# A nanobody interface with a Rap1a immunity protein

The target was a Rap1a immunity protein domain-containing protein from *Pseudomonas*.

Target sequence: MKAWIGATAIIGTLASGSAMALDGNGLLSSCQTTIKYSEGDKNVSAFDVGQCTGMVDGVEGAILVLNDSVTSNMKTCYPVAGTTNIQKARIVVKYLQEHPDQLHLPASMLTVIAYMGAFPCKK

Starting nanobody, numbered sequentially along the chain: QVQLVESGGGLVQAGGSLRLSCAASGIYFLLMVLAWYRQDPGKQRALVARIYFRDDTDYDDSVKGRFTISRDNAKNTVHLQMNSLKPEDTAVYYCNAFNEFTKQNYWGQGTQVTVSS

Every structure and effect described here was predicted computationally rather than measured.

## CDR2 and CDR3 around the target's M74

Let's begin with F53Y/D56Y in the binder's CDR2, which was predicted to hurt binding. F53 had rested against the target's M74, I113 and M116, while D56 formed a salt bridge with the target's K123. The mutant could not be placed reliably. A hydroxyl on a greasy surface or the loss of the charge could have been responsible. The starting design remained the template, the best design so far and the basis for the next mutant.

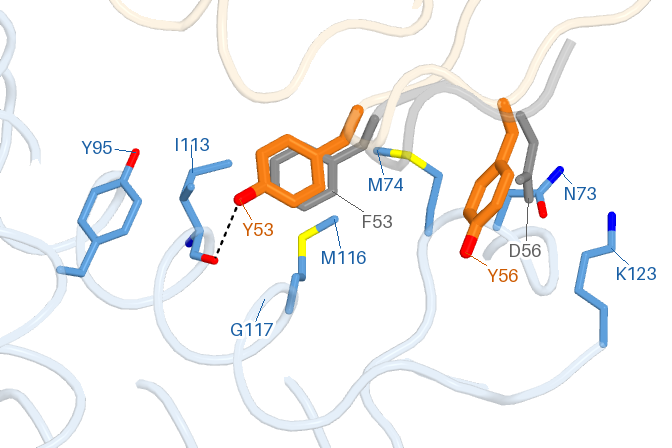
F53Y/D56Y near the target's M74, I113, M116 and K123, with old side chains in gray, new ones in orange and target residues in blue. Here and below, any dashes link polar atoms that lie close in one sampled model; only those that persist from model to model count as bonds in the text.

The sequence containing E100D, in CDR3, was predicted to bind more tightly. Like the glutamate, D100 lay against the target's V70 and M74 and hydrogen-bonded to T71, including its backbone, although it packed less against T71. Aspartate carries the same carboxylate on a shorter, less flexible arm, which may have suited the distance to this target loop. This mutant became the template.

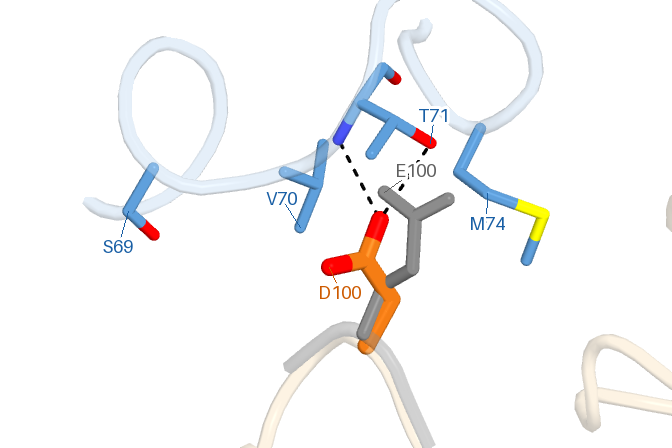
E100D beside the target's S69, V70, T71 and M74.

The predicted effect of F53M was roughly neutral. Methionine covered the same target residues as phenylalanine, M74, I113 and M116, while the binder's R54 lost touch with the target's P120. An aromatic ring therefore seemed dispensable here. The template kept F53.

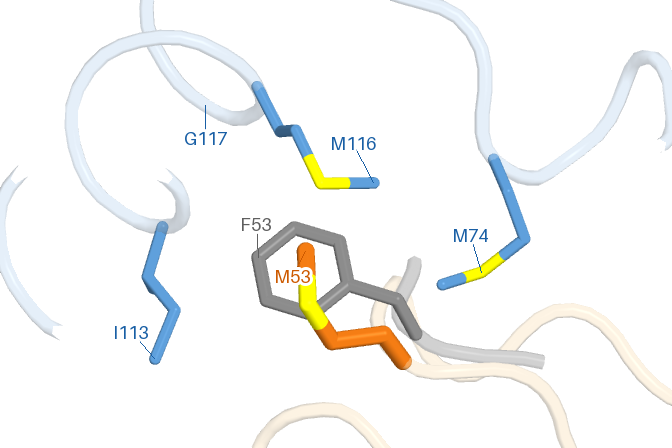
F53M among the target's M74, I113 and M116.

Next came D100M, which hurt predicted binding badly and left no dependable model of the complex. Methionine could in principle have covered the target's V70 and M74, but it cannot reproduce a carboxylate's hydrogen bonds to T71. Those bonds probably anchored CDR3, and D100 stayed.

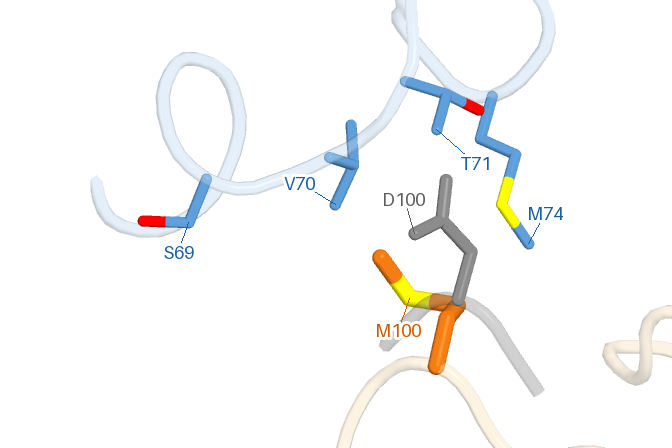
D100M near the target's V70, T71 and M74.

## The target's helix from M109 to M116

With L30I/L31P in CDR1, the nanobody was predicted to bind more loosely. I30 kept the leucine's contact with the target's I113 but lost Q102. P31 gave up the target's M109 and I113 and only grazed M74. The binder's Y28 gained the target's L105, but other peripheral contacts disappeared. Proline's short reach and constrained backbone offered a plausible explanation, though it was not tested alone. Neither mutation was kept.

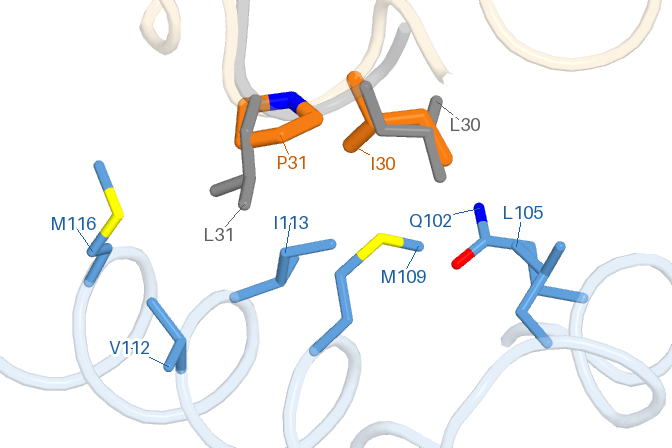
L30I/L31P facing the target's Q102, M109 and I113.

The effect of F53P on modelled binding was favorable. The smaller proline still touched the target's M74 and M116 but no longer reached I113. Meanwhile, the binder's L30 gained the target's L105 and M109, and L31 gained V112. Removing the bulky ring, or stiffening CDR2, may have let CDR1 settle closer to the helix. A mutation can thus act through contacts made elsewhere. P53 joined D100 in the template.

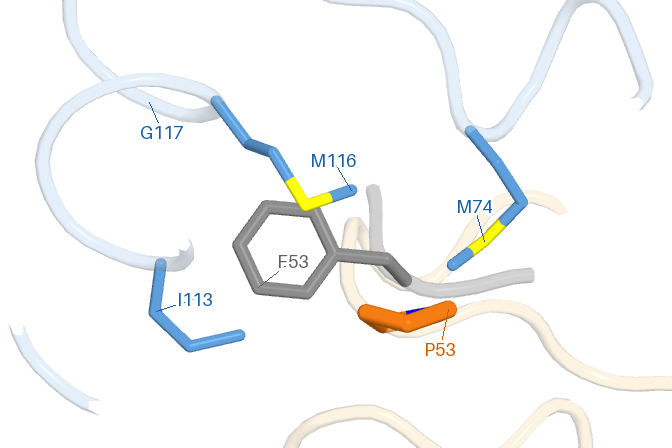
F53P beside the target's M74, I113 and M116.

Now take Y28Q/P53R, which was predicted to weaken binding greatly. The binder's Y28 had leaned on the target's P106 and M109, and P53 on M74 and M116. No trustworthy arrangement emerged for the mutant. Both mutations put polar groups against nonpolar surface, so either could have done the damage, and the template was unchanged.

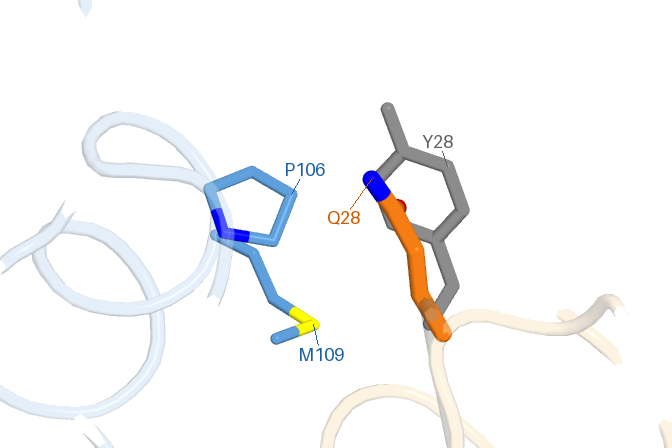
Y28Q laid onto the template's pose, near the target's P106 and M109.

The sequence containing L31F/D100S was expected to bind far more loosely, and its position on the target was uncertain. Phenylalanine may have crowded the place L31 held against the target's M109, V112 and I113. Serine, shorter than aspartate and uncharged, may have failed to maintain the bonds to the target's T71. The two effects could not be separated, and both mutations were dropped.

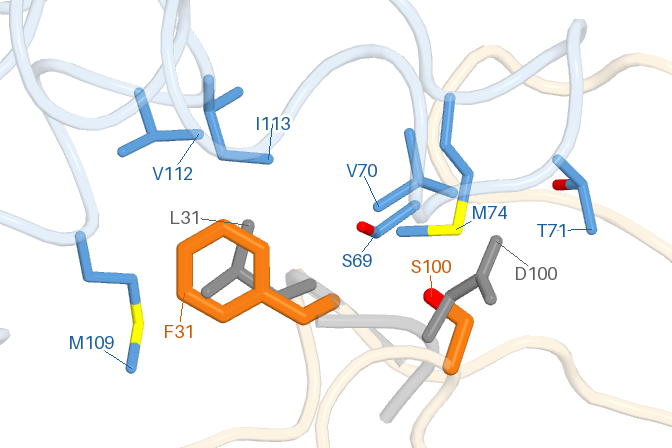
L31F/D100S with the target's V70, T71, M109, V112 and I113.

The predicted effect of L30H was detrimental. Histidine retained the leucine's contacts with the target's L105, M109 and I113 but lost Q102. Its flat, polar ring was probably a poorer partner for these hydrophobic side chains, even while touching them. The template retained L30.

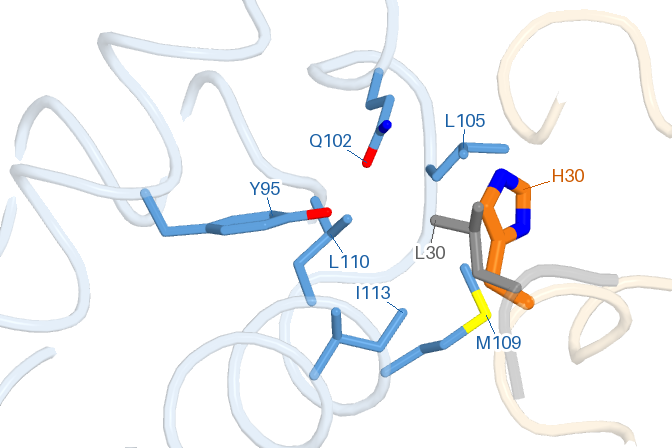
L30H among the target's Q102, L105, M109 and I113.

## Along CDR2 and CDR3

Consider D55G/F98N, which was predicted to help binding. Neither binder position, 55 in CDR2 or 98 in CDR3, touched the target consistently before or after, so the contacts did not explain the gain. Glycine permits backbone turns that other residues resist, but an effect on loop shape was only a possibility. Both mutations entered the template.

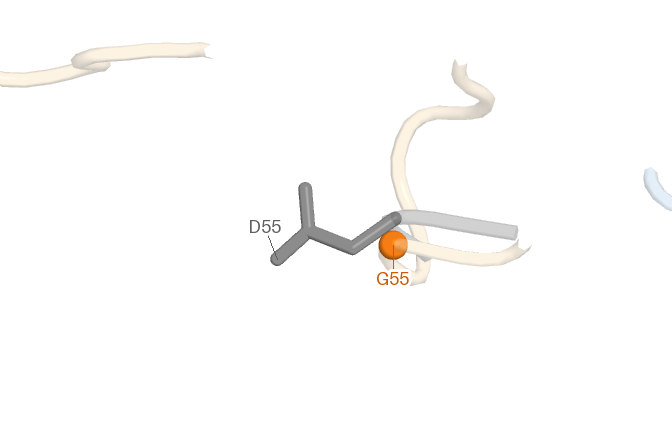
D55G, with no target residue close enough to be drawn.

Tried again on this template, D100M was predicted to bind far more loosely. Aspartate had still been hydrogen-bonding to the target's T71 and lying against V70 and M74, and methionine once more yielded no reliable complex. The intervening mutations apparently had not relieved the need for those bonds, so D100 remained.

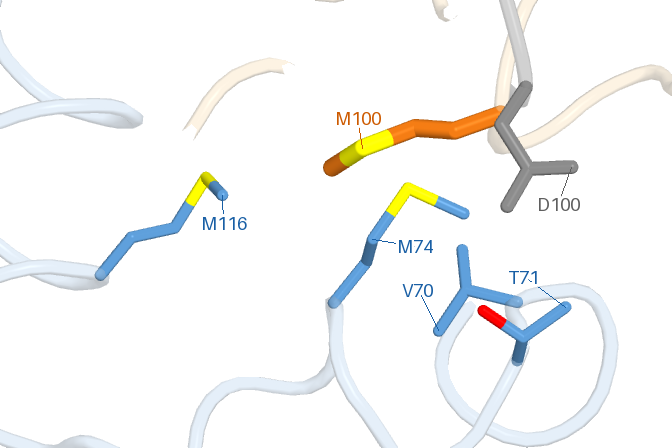
D100M beside the target's V70, T71, M74 and M116.

## CDR1 and its neighbors

The effect of Y28W/L30P on computed binding was unfavorable. W28 kept the target's M109 but lost P106. P30 also kept only M109, surrendering the leucine's contacts with Q102, L105 and I113. The binder's F101 gained the target's M116 as P53 lost it, and framework residue A74 met the target's D101. Thinner coverage by CDR1 probably outweighed these gains, and the mutant was set aside.

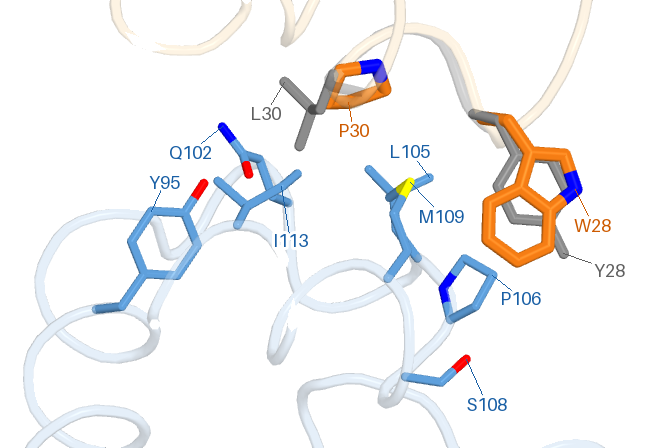
Y28W/L30P near the target's Q102, L105, P106, M109 and I113.

Turning to L31V, predicted binding hardly changed. The shorter valine lost the target's V112 but held on to M109 and I113, suggesting that these were the more important partners for this position. L31 stayed in the template.

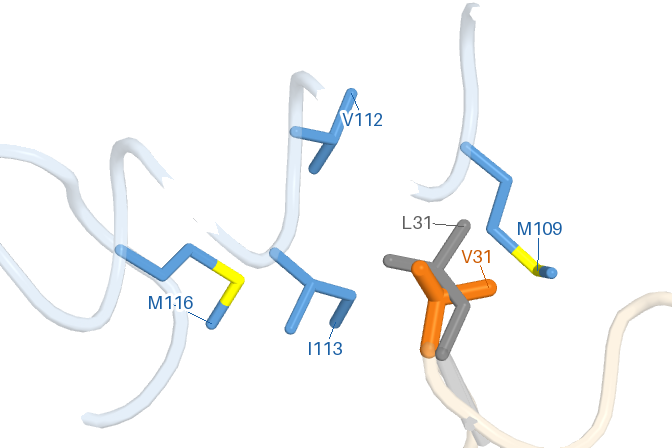
L31V facing the target's M109, V112 and I113.

The sequence containing V33T/P53V was predicted to bind much more loosely. The binder's V33 had sat against the target's M74, which T33 scarcely reached, and the binder's Y52 lost M74 too. V53 preserved proline's contacts with the target's M74 and M116. Threonine's hydroxyl may have been unwelcome beside methionine, or CDR2 may have missed proline's rigidity. Neither mutation was carried forward.

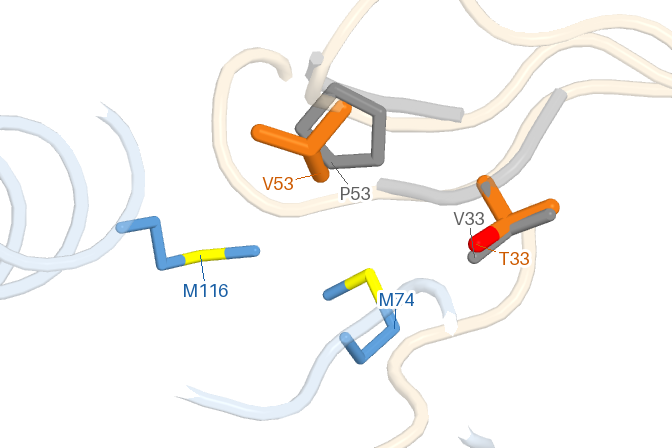
V33T/P53V beside the target's M74 and M116.

The modelled effect of L31I/V33F was about neutral. I31 touched the target's M109 and I113 but not V112, F33 took over valine's contact with M74, and the binder's Y28 lost the target's P106. Both positions seemed to tolerate these hydrophobic replacements, although opposing effects could have cancelled. The template stood.

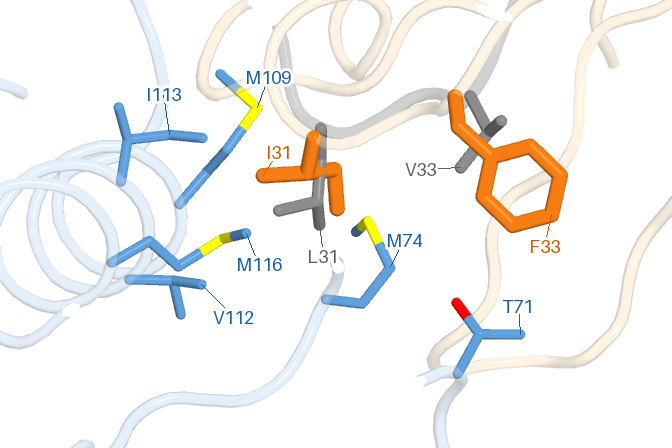
L31I/V33F with the target's M74, M109, V112 and I113.

## Side chains across the binding loops

Let's look at F101V in CDR3, which was predicted to hurt binding severely. The phenylalanine had spanned the target's L66, V70, M74 and V112, whereas valine merely brushed L66 and V70. CDR1 also lost contacts with the target's P106 and Q102. Hydrophobicity alone was apparently insufficient, since the side chain had to be large enough to bridge this surface. F101 was retained.

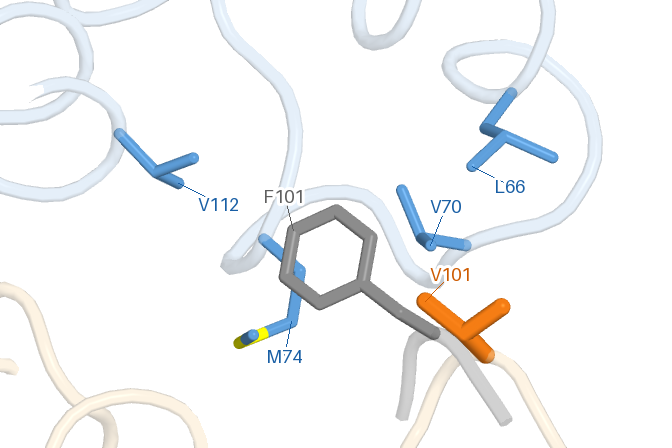
F101V among the target's L66, V70, M74 and V112.

The sequence containing R54W, in CDR2, was expected to bind far more weakly and could not be positioned with confidence. Arginine had hydrogen-bonded to the target's backbone at N73, K75 and M116 while lying along M116 and P120. Its guanidinium group can donate to several carbonyls at once, a role that tryptophan's rigid ring and lone NH probably could not fill. R54 stayed.

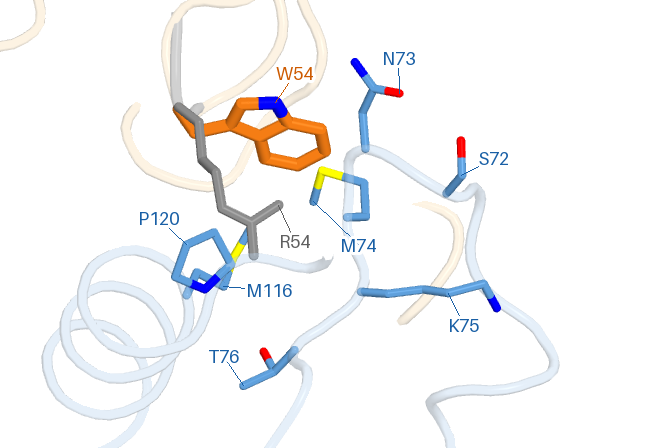
R54W laid onto the template's pose, near the target's N73, K75, M116 and P120.

The predicted effect of L30I/M32G in CDR1 was favorable. I30 kept the target's L105 and M109 but lost Q102 and I113, and neither M32 nor G32 made a lasting contact. The binder's Y28 gained the target's L105, and framework residue A74 met the target's D101. However, the binder's D72 approached that same negative charge, and I27, Y52 and R54 each gave up some packing.

These mixed changes did not clearly explain the gain. Glycine may have let CDR1 reseat itself, but L30I had otherwise appeared only alongside L31P, so neither mutation could be credited alone. This mutant became the template.

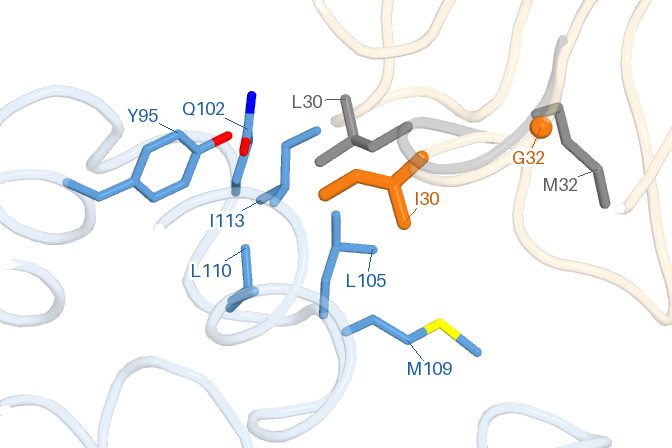
L30I/M32G near the target's Q102, L105, M109 and I113.

## What this target wants from a binder

The best design carried L30I/M32G/F53P/D55G/F98N/E100D. It had a confidently modelled interface and was predicted to bind far better than the starting nanobody.

Its sequence was: QVQLVESGGGLVQAGGSLRLSCAASGIYFILGVLAWYRQDPGKQRALVARIYPRGDTDYDDSVKGRFTISRDNAKNTVHLQMNSLKPEDTAVYYCNANNDFTKQNYWGQGTQVTVSS

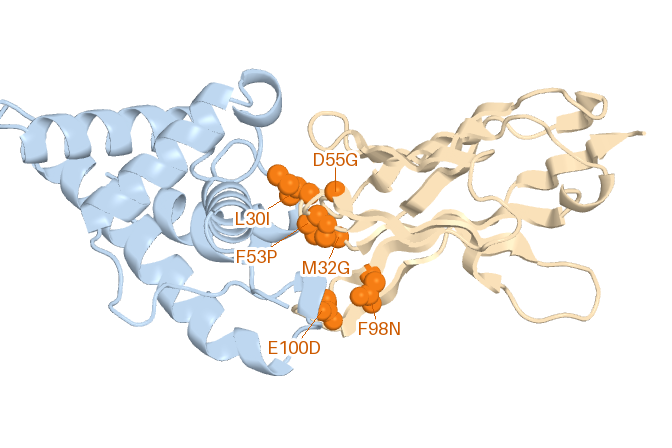
The final complex, with the target in pale blue, the binder in pale orange and side chains that differ from the start as orange spheres.

The predictions favored hydrophobic coverage held in place by specific hydrogen bonds. On the binder, that meant a short carboxylate at 100 for the target's T71, arginine at 54 for the backbone of N73, K75 and M116, and a large hydrophobic side chain at 101 across L66, V70 and M74. Replacing these with methionine, tryptophan and valine, respectively, brought large predicted losses.

Around the target's L105, P106 and the M109 helix, the models favored the binder's Y28 and aliphatic residues at 30 and 31. Against the target's M74, they favored a nonpolar residue at binder position 33 and proline at 53. Glycines at 32 and 55 and asparagine at 98 came with predicted gains, but only in pairs of mutations and without steady contacts of their own.

The predictions argued against histidine at binder position 30. More tentatively, because these were tested only in combination, they disfavored proline at 30 or 31, phenylalanine at 31, serine at 100, and more polar side chains at 28, 33 or 53, where the binder met the target's hydrophobic surface.